Side-chain swaps in an antibody Fv against a Thoeris anti-defense 2-like protein

The target was a Thoeris anti-defense 2-like domain-containing protein from Eubacterium. The site lay mostly on strands and adjoining loops, where a hydrophobic patch sat beside a stretch rich in lysine and arginine.

Target sequence: MNIQEATKASIETGKLMVRKDDPFNRKGISEIRINPTDGPDCCVIHVVKNGKEVRRQRCWNPQAADLVSEEWILVD

Starting Fv: VH: QVQLQESGPGLVKPSETLSLTCAVSGYSISLILLVGWIRQPPGKGLEWIGSILYRRSPSYNPSLKSRVTISVDTSKNQFSLKLSSVTAADTAVYYCAGDEVDGDGKINWGQGTLVTVSS VL: QSVLTQPPSVSAAPGQKVTISCSGSSSDSFRFYVSWYQQLPGTAPKLLIYDDNKRDSGIPDRFSGSKSGTSATLGITGLQTGDEADYYCGTYEDDNVMVFGGGTKLEIK

Predicted complex (target, then binder):
Amino acid sequence: MNIQEATKASIETGKLMVRKDDPFNRKGISEIRINPTDGPDCCVIHVVKNGKEVRRQRCWNPQAADLVSEEWILVD
Amino acid sequence: QVQLQESGPGLVKPSETLSLTCAVSGYSISLILLVGWIRQPPGKGLEWIGSILYRRSPSYNPSLKSRVTISVDTSKNQFSLKLSSVTAADTAVYYCAGDEVDGDGKINWGQGTLVTVSS
Amino acid sequence: QSVLTQPPSVSAAPGQKVTISCSGSSSDSFRFYVSWYQQLPGTAPKLLIYDDNKRDSGIPDRFSGSKSGTSATLGITGLQTGDEADYYCGTYEDDNVMVFGGGTKLEIK
Repeated sequence: MNIQEATKASIETGKLMVRKDDPFNRKGISEIRINPTDGPDCCVIHVVKNGKEVRRQRCWNPQAADLVSEEWILVD
Repeated sequence: QVQLQESGPGLVKPSETLSLTCAVSGYSISLILLVGWIRQPPGKGLEWIGSILYRRSPSYNPSLKSRVTISVDTSKNQFSLKLSSVTAADTAVYYCAGDEVDGDGKINWGQGTLVTVSS
Repeated sequence: QSVLTQPPSVSAAPGQKVTISCSGSSSDSFRFYVSWYQQLPGTAPKLLIYDDNKRDSGIPDRFSGSKSGTSATLGITGLQTGDEADYYCGTYEDDNVMVFGGGTKLEIK
């Protein structure tokens, strides 16, 4: 999915967005999950390592690669 | 195994800018999840200065936020600290730290460098 | 940002055991992992415990960690004179804020 499609689907389902082509996203090791909110926290970053959330940061600053990627998926 | 080494002047005059560099070896800084700086004034505890998560948005200690900048230079495999308008209260051992993406959640620390703020 | 409170000092004889507490001031304290560090005089902090209760490589099993609610504990058994050091708890909060306890001096008497 592109970012627009993934954002709409994320809002509808409550699932978080992952960009599969991000080199920081390593299956089963490290995963950067985005919660696209409309609130004052903006989009929220959740960092998951080995199935556990280890970091959370508000106000995600996307890079151009994030905006143009067609490799967005949803995860629980 | 990632290794971190601080470098910079050991003496800084009051009102000037403290500037330190952390050299990263054994790992690409572009794959380090979090880089940061911690300091310890003589005889005192550990104080977090700031960090950069995922090479994007820095977070800074609110008590230092107006004076601190942390930046990453991927071409040199380094990250840096600048602390402006220093006083004697900024005298401390400064540590760089990093958390690699495929690590098991550990923070790797540098050896530390003493910076003295004195006339 | 929360405050992590540790006792200023603890003491025990060689071969005995101690616990060092770390209490968070917020109901959200310890939402993320707790780590414990040993600092020998004149040295950098050394990681002992990460992920609440996991020992770093080379750390003997007489060091242990636990977490319950807003409280964390470092346990040290079979105390040796080389264990005399400052001990810090640390954790993350939202927005990757790092918080450290004030430190606990362990004296071996």

Every structure and outcome here was computed, and none was measured. Numbering runs sequentially along each chain, without an antibody scheme. A script chose the swaps and applied each set to the incumbent, the best design so far.

In the starting model, heavy-chain Leu33, Leu53, Tyr54 and Val101 covered the patch formed by target Phe24, Ile32 and Val47. Aspartates from both chains paired with the target's basic residues, while heavy-chain Arg56 reached target Asp66.

Trial 1 combined heavy-chain L31Q, L33Y, Y54F and D99N, and scored far below the starting design. In that chain, Leu31 had grazed target Phe24, Leu33 had rested on target Phe24 and Val47, and Tyr54 had hydrogen-bonded to target Asp22. Heavy-chain Asp99 had formed salt bridges with target Lys49 and Arg55, which a neutral amide cannot do. The variant could not be placed reliably, so lost charge and crowding by the new tyrosine were only possible causes.

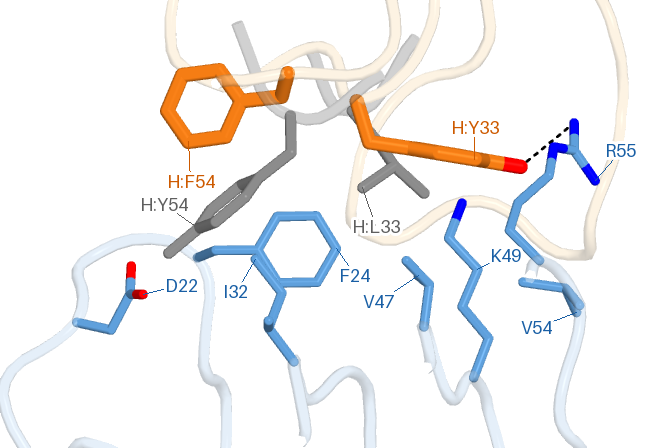
Heavy-chain L33Y and Y54F, with old side chains in gray, new ones in orange, and target residues including Asp22, Phe24 and Val47 in blue. Only one of the repeated predictions is pictured each time, with dashes for its possible hydrogen bonds; the description keeps to bonds found in a majority of the models.

In trial 2, heavy-chain L31Y and D102N were expected to reduce affinity. The tyrosine in CDR-H1 reached target Pro23 and hydrogen-bonded to target Arg26, but the asparagine in CDR-H3 gave up the salt bridge to that same arginine. The charge pair may have been worth more than the new contacts, though neither swap was tested alone.

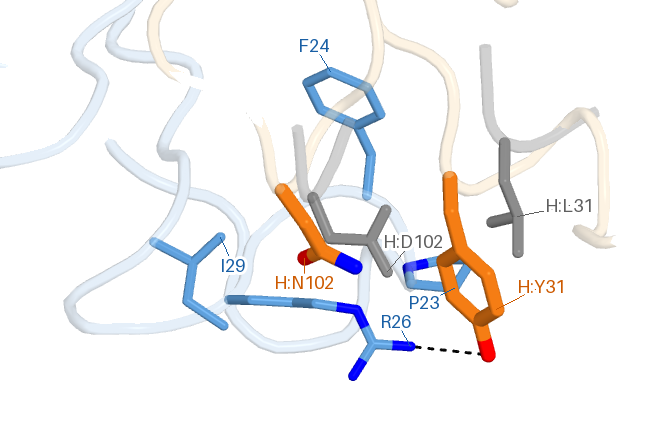
Heavy-chain L31Y and D102N near target Pro23, Phe24, Arg26 and Ile29.

Trial 3, heavy-chain G105D with light-chain N96W, scored about level with the incumbent and was not kept. Where glycine had only brushed target Lys49, aspartate met target Val54 and paired with target Arg55. The tryptophan lay against target Gln57 without the former hydrogen bond, and heavy-chain Leu53 lost its packing. Gains and losses appeared to cancel.

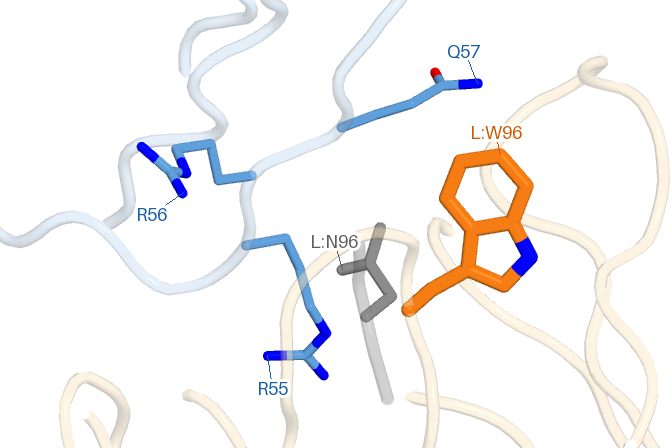
Light-chain N96W beside target Arg55, Arg56 and Gln57.

Heavy-chain V101Q and light-chain D95R, in trial 4, were expected to reduce affinity sharply. The valine had sat against target Phe24 and Arg26. The aspartate, in CDR-L3, had bonded to the backbone of target Arg56 and Arg58 and formed a salt bridge with the latter. No dependable model emerged, but an arginine facing those positive charges would plausibly be repelled, and glutamine is a more polar neighbour for an aromatic ring.

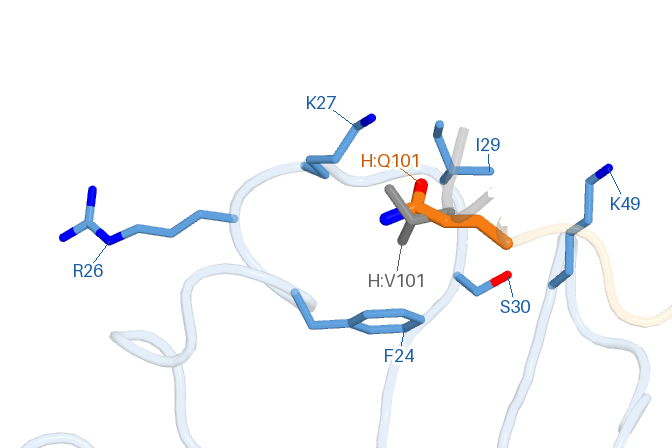
Heavy-chain V101Q among target Phe24, Arg26, Ile29 and Lys49.

Trial 5 made heavy-chain I32V and Y54L, with little change in predicted affinity, so the incumbent stayed. Heavy-chain position 32 only skimmed target Phe24 with either residue. The leucine lost tyrosine's hydrogen bond to target Asp22 but kept contact with target Phe24 and Ile32 and added Ile45, suggesting that an aliphatic side chain could serve here.

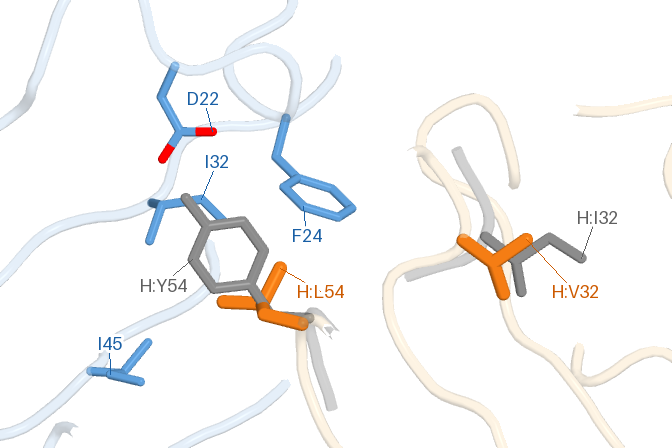
Heavy-chain Y54L and I32V with target Asp22, Phe24, Ile32 and Ile45.

Trial 6 paired heavy-chain Y54L with light-chain Y92F, scored about the same as the incumbent, and was set aside. The leucine again covered target Phe24 and Ile32, and the phenylalanine stayed against target Arg55. Both tyrosine hydrogen bonds disappeared, as did one from heavy-chain Ser57 to target Asn61. At the swapped positions, packing seemed to matter more than the hydroxyls.

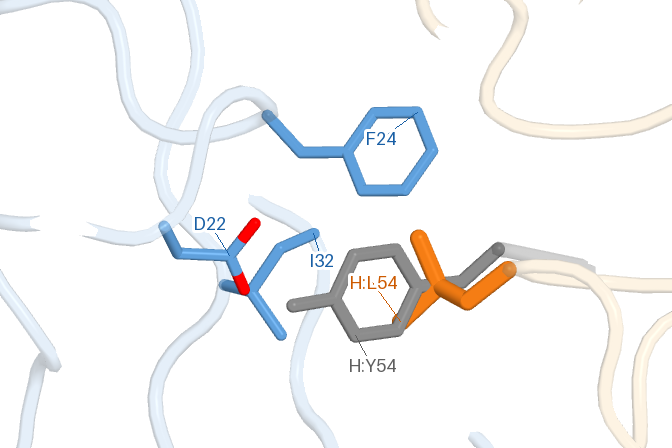
Heavy-chain Y54L beside target Asp22, Phe24 and Ile32.

Trial 7 introduced heavy-chain R56Y and light-chain R31W, which together were expected to enhance affinity and gave a new incumbent. In CDR-H2, the tyrosine exchanged arginine's polar contacts with target Gln63 and Asp66 for hydrophobic ones with target Ile32, Ile45 and Trp60. Neighbouring heavy-chain Arg55 picked up target Asp22 and Gln63. The tryptophan in CDR-L1 made no lasting contact, but its swap removed both a salt bridge to target Glu53 and a positive charge near target Arg56. Either the new packing or the relief of repulsion could have helped.

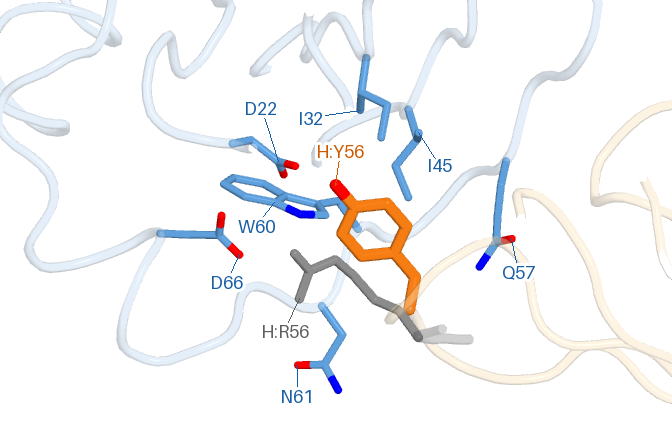
Heavy-chain R56Y among target Ile32, Ile45, Trp60 and Asp66.

Trial 8 applied the heavy-chain reversion Y56R along with heavy-chain S57N, and scored above the incumbent. The arginine recovered target Gln63 and Asp66, despite lying near target Arg19. Serine had hydrogen-bonded to target Gln57 and Asn61; asparagine nestled among target Ile45, Gln57, Trp60 and Asn61 and bonded to the backbone of Cys59 and Asn61. It seemingly covered some of the surface the tyrosine had used, letting the loop have both packing and a salt bridge. Both swaps were carried forward, alongside light-chain Trp31.

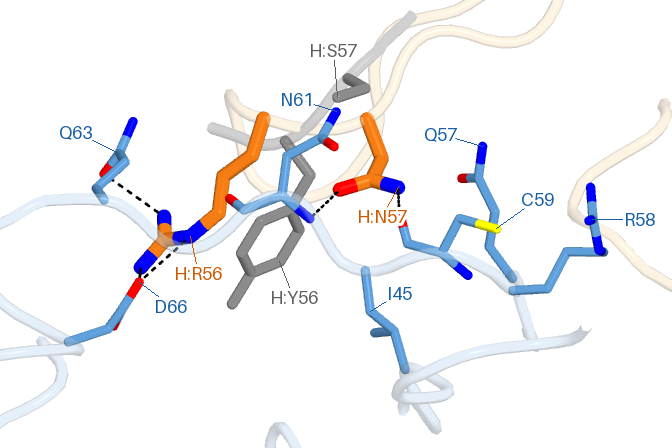
Heavy-chain Y56R and S57N with target Ile45, Cys59, Asn61, Gln63 and Asp66.

In trial 9, heavy-chain I32L, Y54V and V101L with light-chain Y92F were expected to enhance affinity, and all were kept. Heavy-chain Leu32 remained peripheral, while heavy-chain Val54 held target Phe24 and Ile32 but let go of Asp22 and Trp60. Heavy-chain Leu101 extended to target Ser30, and light-chain Phe92 kept its ring on target Arg55 without the hydrogen bond. Heavy-chain Arg56 gained a salt bridge to target Asp22, perhaps because the smaller valine left room. No single swap could be credited.

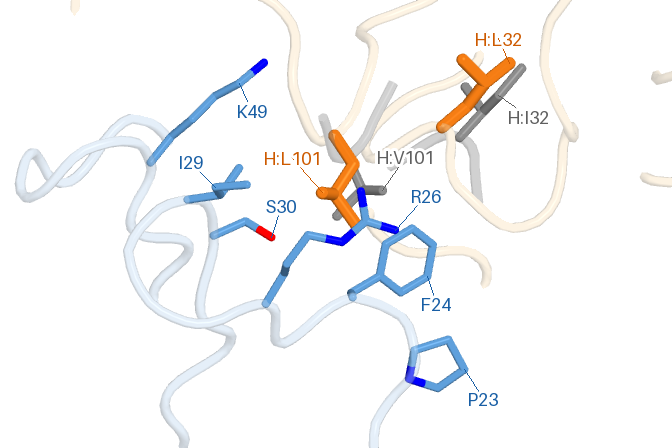
Heavy-chain V101L and I32L near target Phe24, Arg26 and Ser30.

Trial 10 brought heavy-chain R55L, R56W and P58N together with light-chain N96Y, and scored far below the incumbent. Heavy-chain Arg55 had contacted target Phe24 and Gln63, and heavy-chain Arg56 had paired with target Asp22 and Asp66. The replaced proline and asparagine had both hydrogen-bonded to target Gln57. The new complex was too uncertain to interpret, although losing the salt bridges and proline's restraint on the loop could each have been costly.

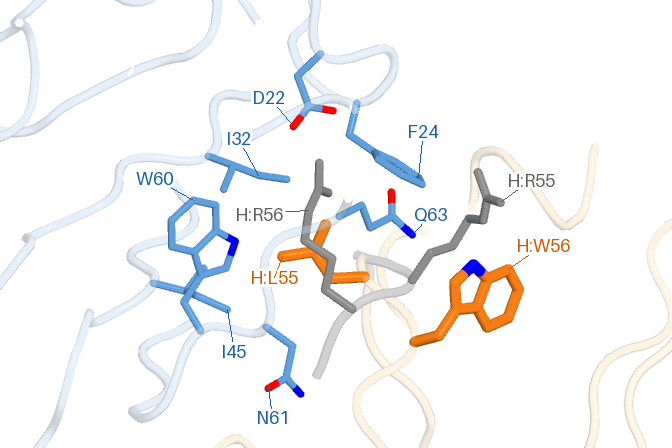
Heavy-chain R56W and R55L with target Asp22, Phe24, Trp60 and Gln63.

With heavy-chain R56S and light-chain F92W, trial 11 was expected to reduce affinity. The short serine touched target Gln57 and lost the links to target Asp22, Asn61 and Asp66. Heavy-chain Arg55 took over the first two, but not Asp66. Since the tryptophan lay on target Arg55 as phenylalanine had, the missing arginine seemed the likelier cause.

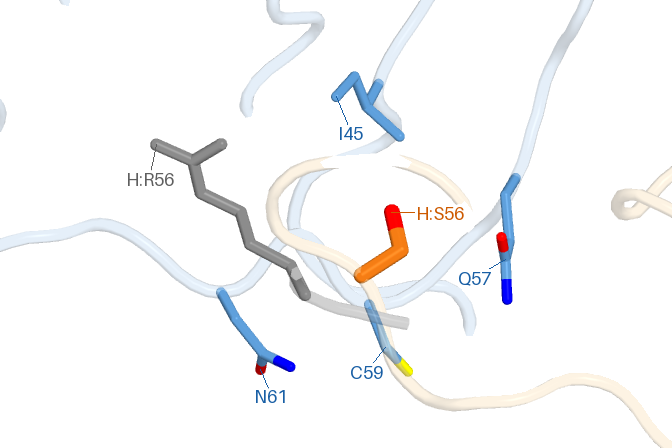
Heavy-chain R56S near target Ile45, Gln57, Cys59 and Asn61, with the old binder laid onto the new pose.

Trial 12, heavy-chain L101W with light-chain D51P, left predicted affinity essentially unchanged and was not adopted. The tryptophan kept target Arg26, lost Phe24 and Ser30, and made a backbone hydrogen bond to target Lys49. Light-chain positions 51 and 52 both lost their salt bridges to target Lys52. New contacts, including light-chain Tyr33 against that lysine, may have compensated.

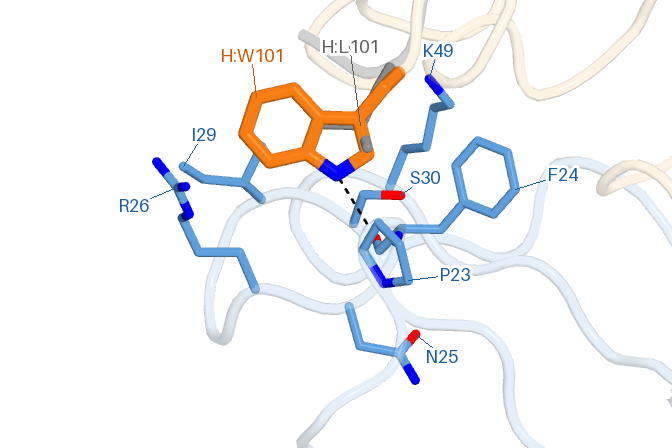
Heavy-chain L101W among target Phe24, Arg26, Ser30 and Lys49.

Heavy-chain L33P, L53R, P58I and D102G made up trial 13, for which a large reduction in affinity was expected. The two leucines had covered target Phe24, Val47, Lys49 and Arg55, the proline's backbone had bonded to target Gln57, and the aspartate had made only glancing contact. There was no trustworthy structure to inspect. Proline may have distorted CDR-H1, and arginine would have brought positive charge to a hydrophobic spot flanked by basic residues.

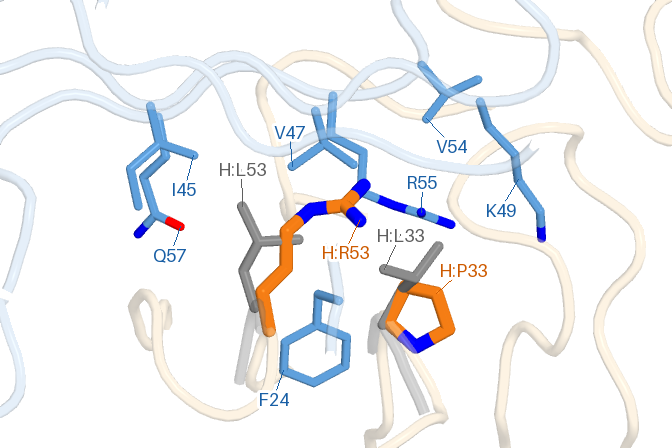
Heavy-chain L53R and L33P near target Phe24, Val47, Lys49 and Arg55, with the variant laid onto the earlier design's pose.

Trial 14 combined heavy-chain L101V and G105T, scored above the incumbent, and replaced it. The restored valine gave up target Ser30 but kept Phe24 and Arg26. Threonine, where glycine had offered almost nothing, hydrogen-bonded to target Asn50 and leaned on target Val54. The backbone of heavy-chain Gly103 and Asp104 gained bonds to target Asn50 and Lys49, respectively. A better-seated CDR-H3 plausibly outweighed the loss of the salt bridge from light-chain Asp95 to target Arg58.

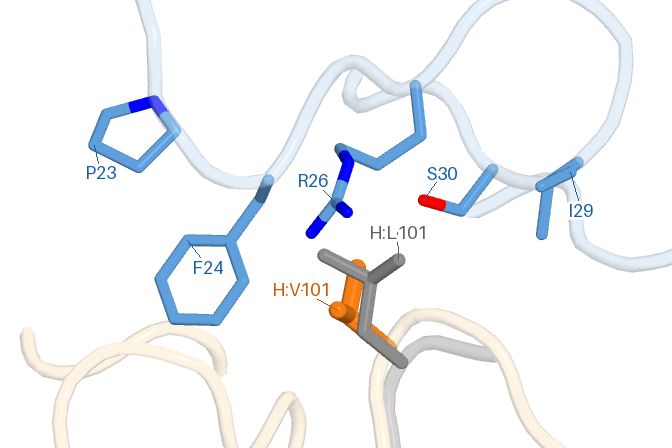
Heavy-chain L101V beside target Phe24, Arg26 and Ser30.

Trial 15 joined heavy-chain D102E to light-chain F32Y, D51N and N96D, and scored below the incumbent. The glutamate preserved contacts with target Arg26 and Ile29, and the tyrosine added a hydrogen bond to target Glu53 but left target Arg56. Light-chain Asn51 lost the salt bridge to target Lys52, while light-chain Asp96 traded a hydrogen bond to target Gln57 for a salt bridge with target Arg55. Heavy-chain Thr105 also lost its bond to target Asn50. These mixed changes singled out no cause.

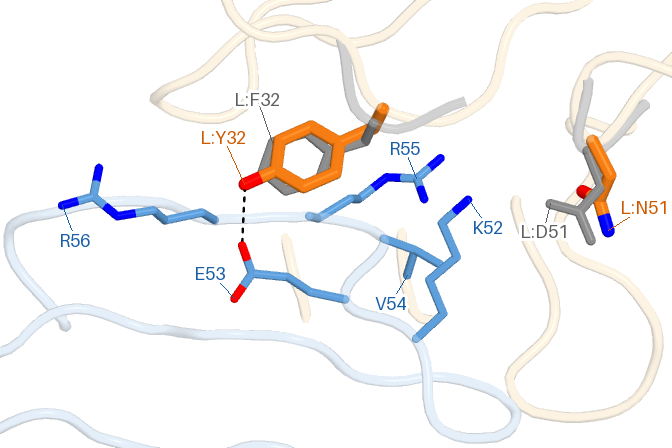
Light-chain F32Y and D51N along target Lys52, Glu53, Val54, Arg55 and Arg56.

In trial 16, light-chain D95W and N96D were expected to reduce affinity. The tryptophan spread over target Asp41, Arg56, Gln57 and Arg58 but lost the hydrogen bonds to the target backbone. The new aspartate again paired with target Arg55 in place of the hydrogen bond to target Gln57. Broader contact apparently did not make up for precise hydrogen bonding along this strand.

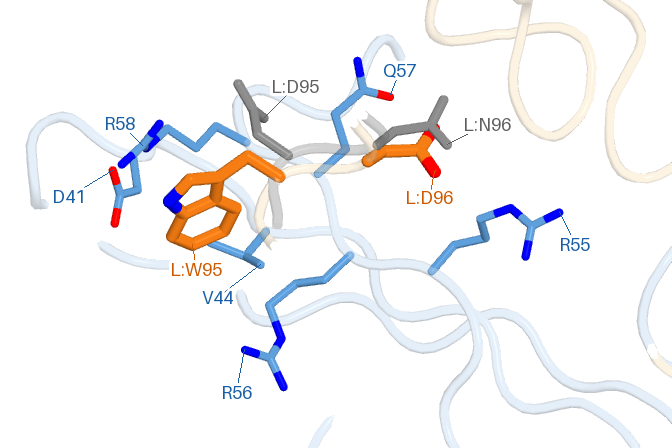
Light-chain D95W and N96D with target Asp41, Arg55, Arg56, Gln57 and Arg58.

The best design overall came from trial 14. It scored far above the start and had a confidently predicted interface, carrying heavy-chain I32L, Y54V, S57N and G105T and light-chain R31W and Y92F.

Final Fv: VH: QVQLQESGPGLVKPSETLSLTCAVSGYSISLLLLVGWIRQPPGKGLEWIGSILVRRNPSYNPSLKSRVTISVDTSKNQFSLKLSSVTAADTAVYYCAGDEVDGDTKINWGQGTLVTVSS VL: QSVLTQPPSVSAAPGQKVTISCSGSSSDSFWFYVSWYQQLPGTAPKLLIYDDNKRDSGIPDRFSGSKSGTSATLGITGLQTGDEADYYCGTFEDDNVMVFGGGTKLEIK

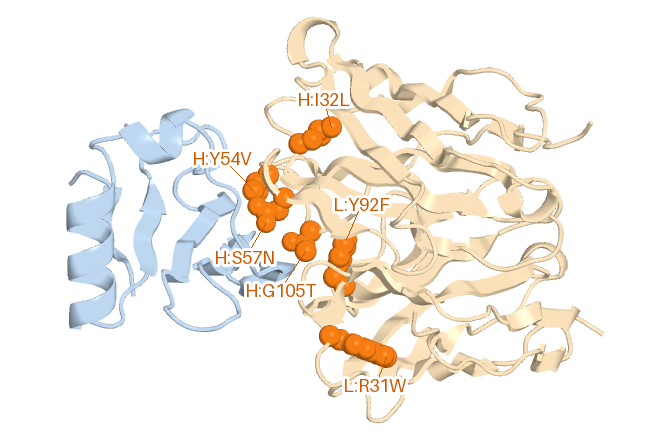
The whole final complex, with the target in pale blue, the binder in pale orange, and side chains that differ from the start as orange spheres.

Against this target, the predictions favored aliphatic side chains at heavy-chain positions 33, 53, 54 and 101, covering target Phe24, Ile32, Ile45 and Val47, with some latitude at the last two binder positions. Around that patch, they favored heavy-chain Arg56 facing target Asp22 and Asp66, heavy-chain Asn57 against the target backbone, and heavy-chain Thr105 beside target Asn50. Along the basic stretch, the preferred designs kept aspartates at heavy-chain 99 and 102 and light-chain 51, 94 and 95. They also kept a ring at light-chain 92 on target Arg55, and light-chain Asn96 bonded to target Gln57.

Because every trial combined swaps, these preferences remained inferences. On that footing, the predictions argued against placing arginine opposite the basic stretch, neutralizing the paired aspartates, stripping CDR-H2 of its arginines, or trading the hydrogen bonds of CDR-L3 for bulk.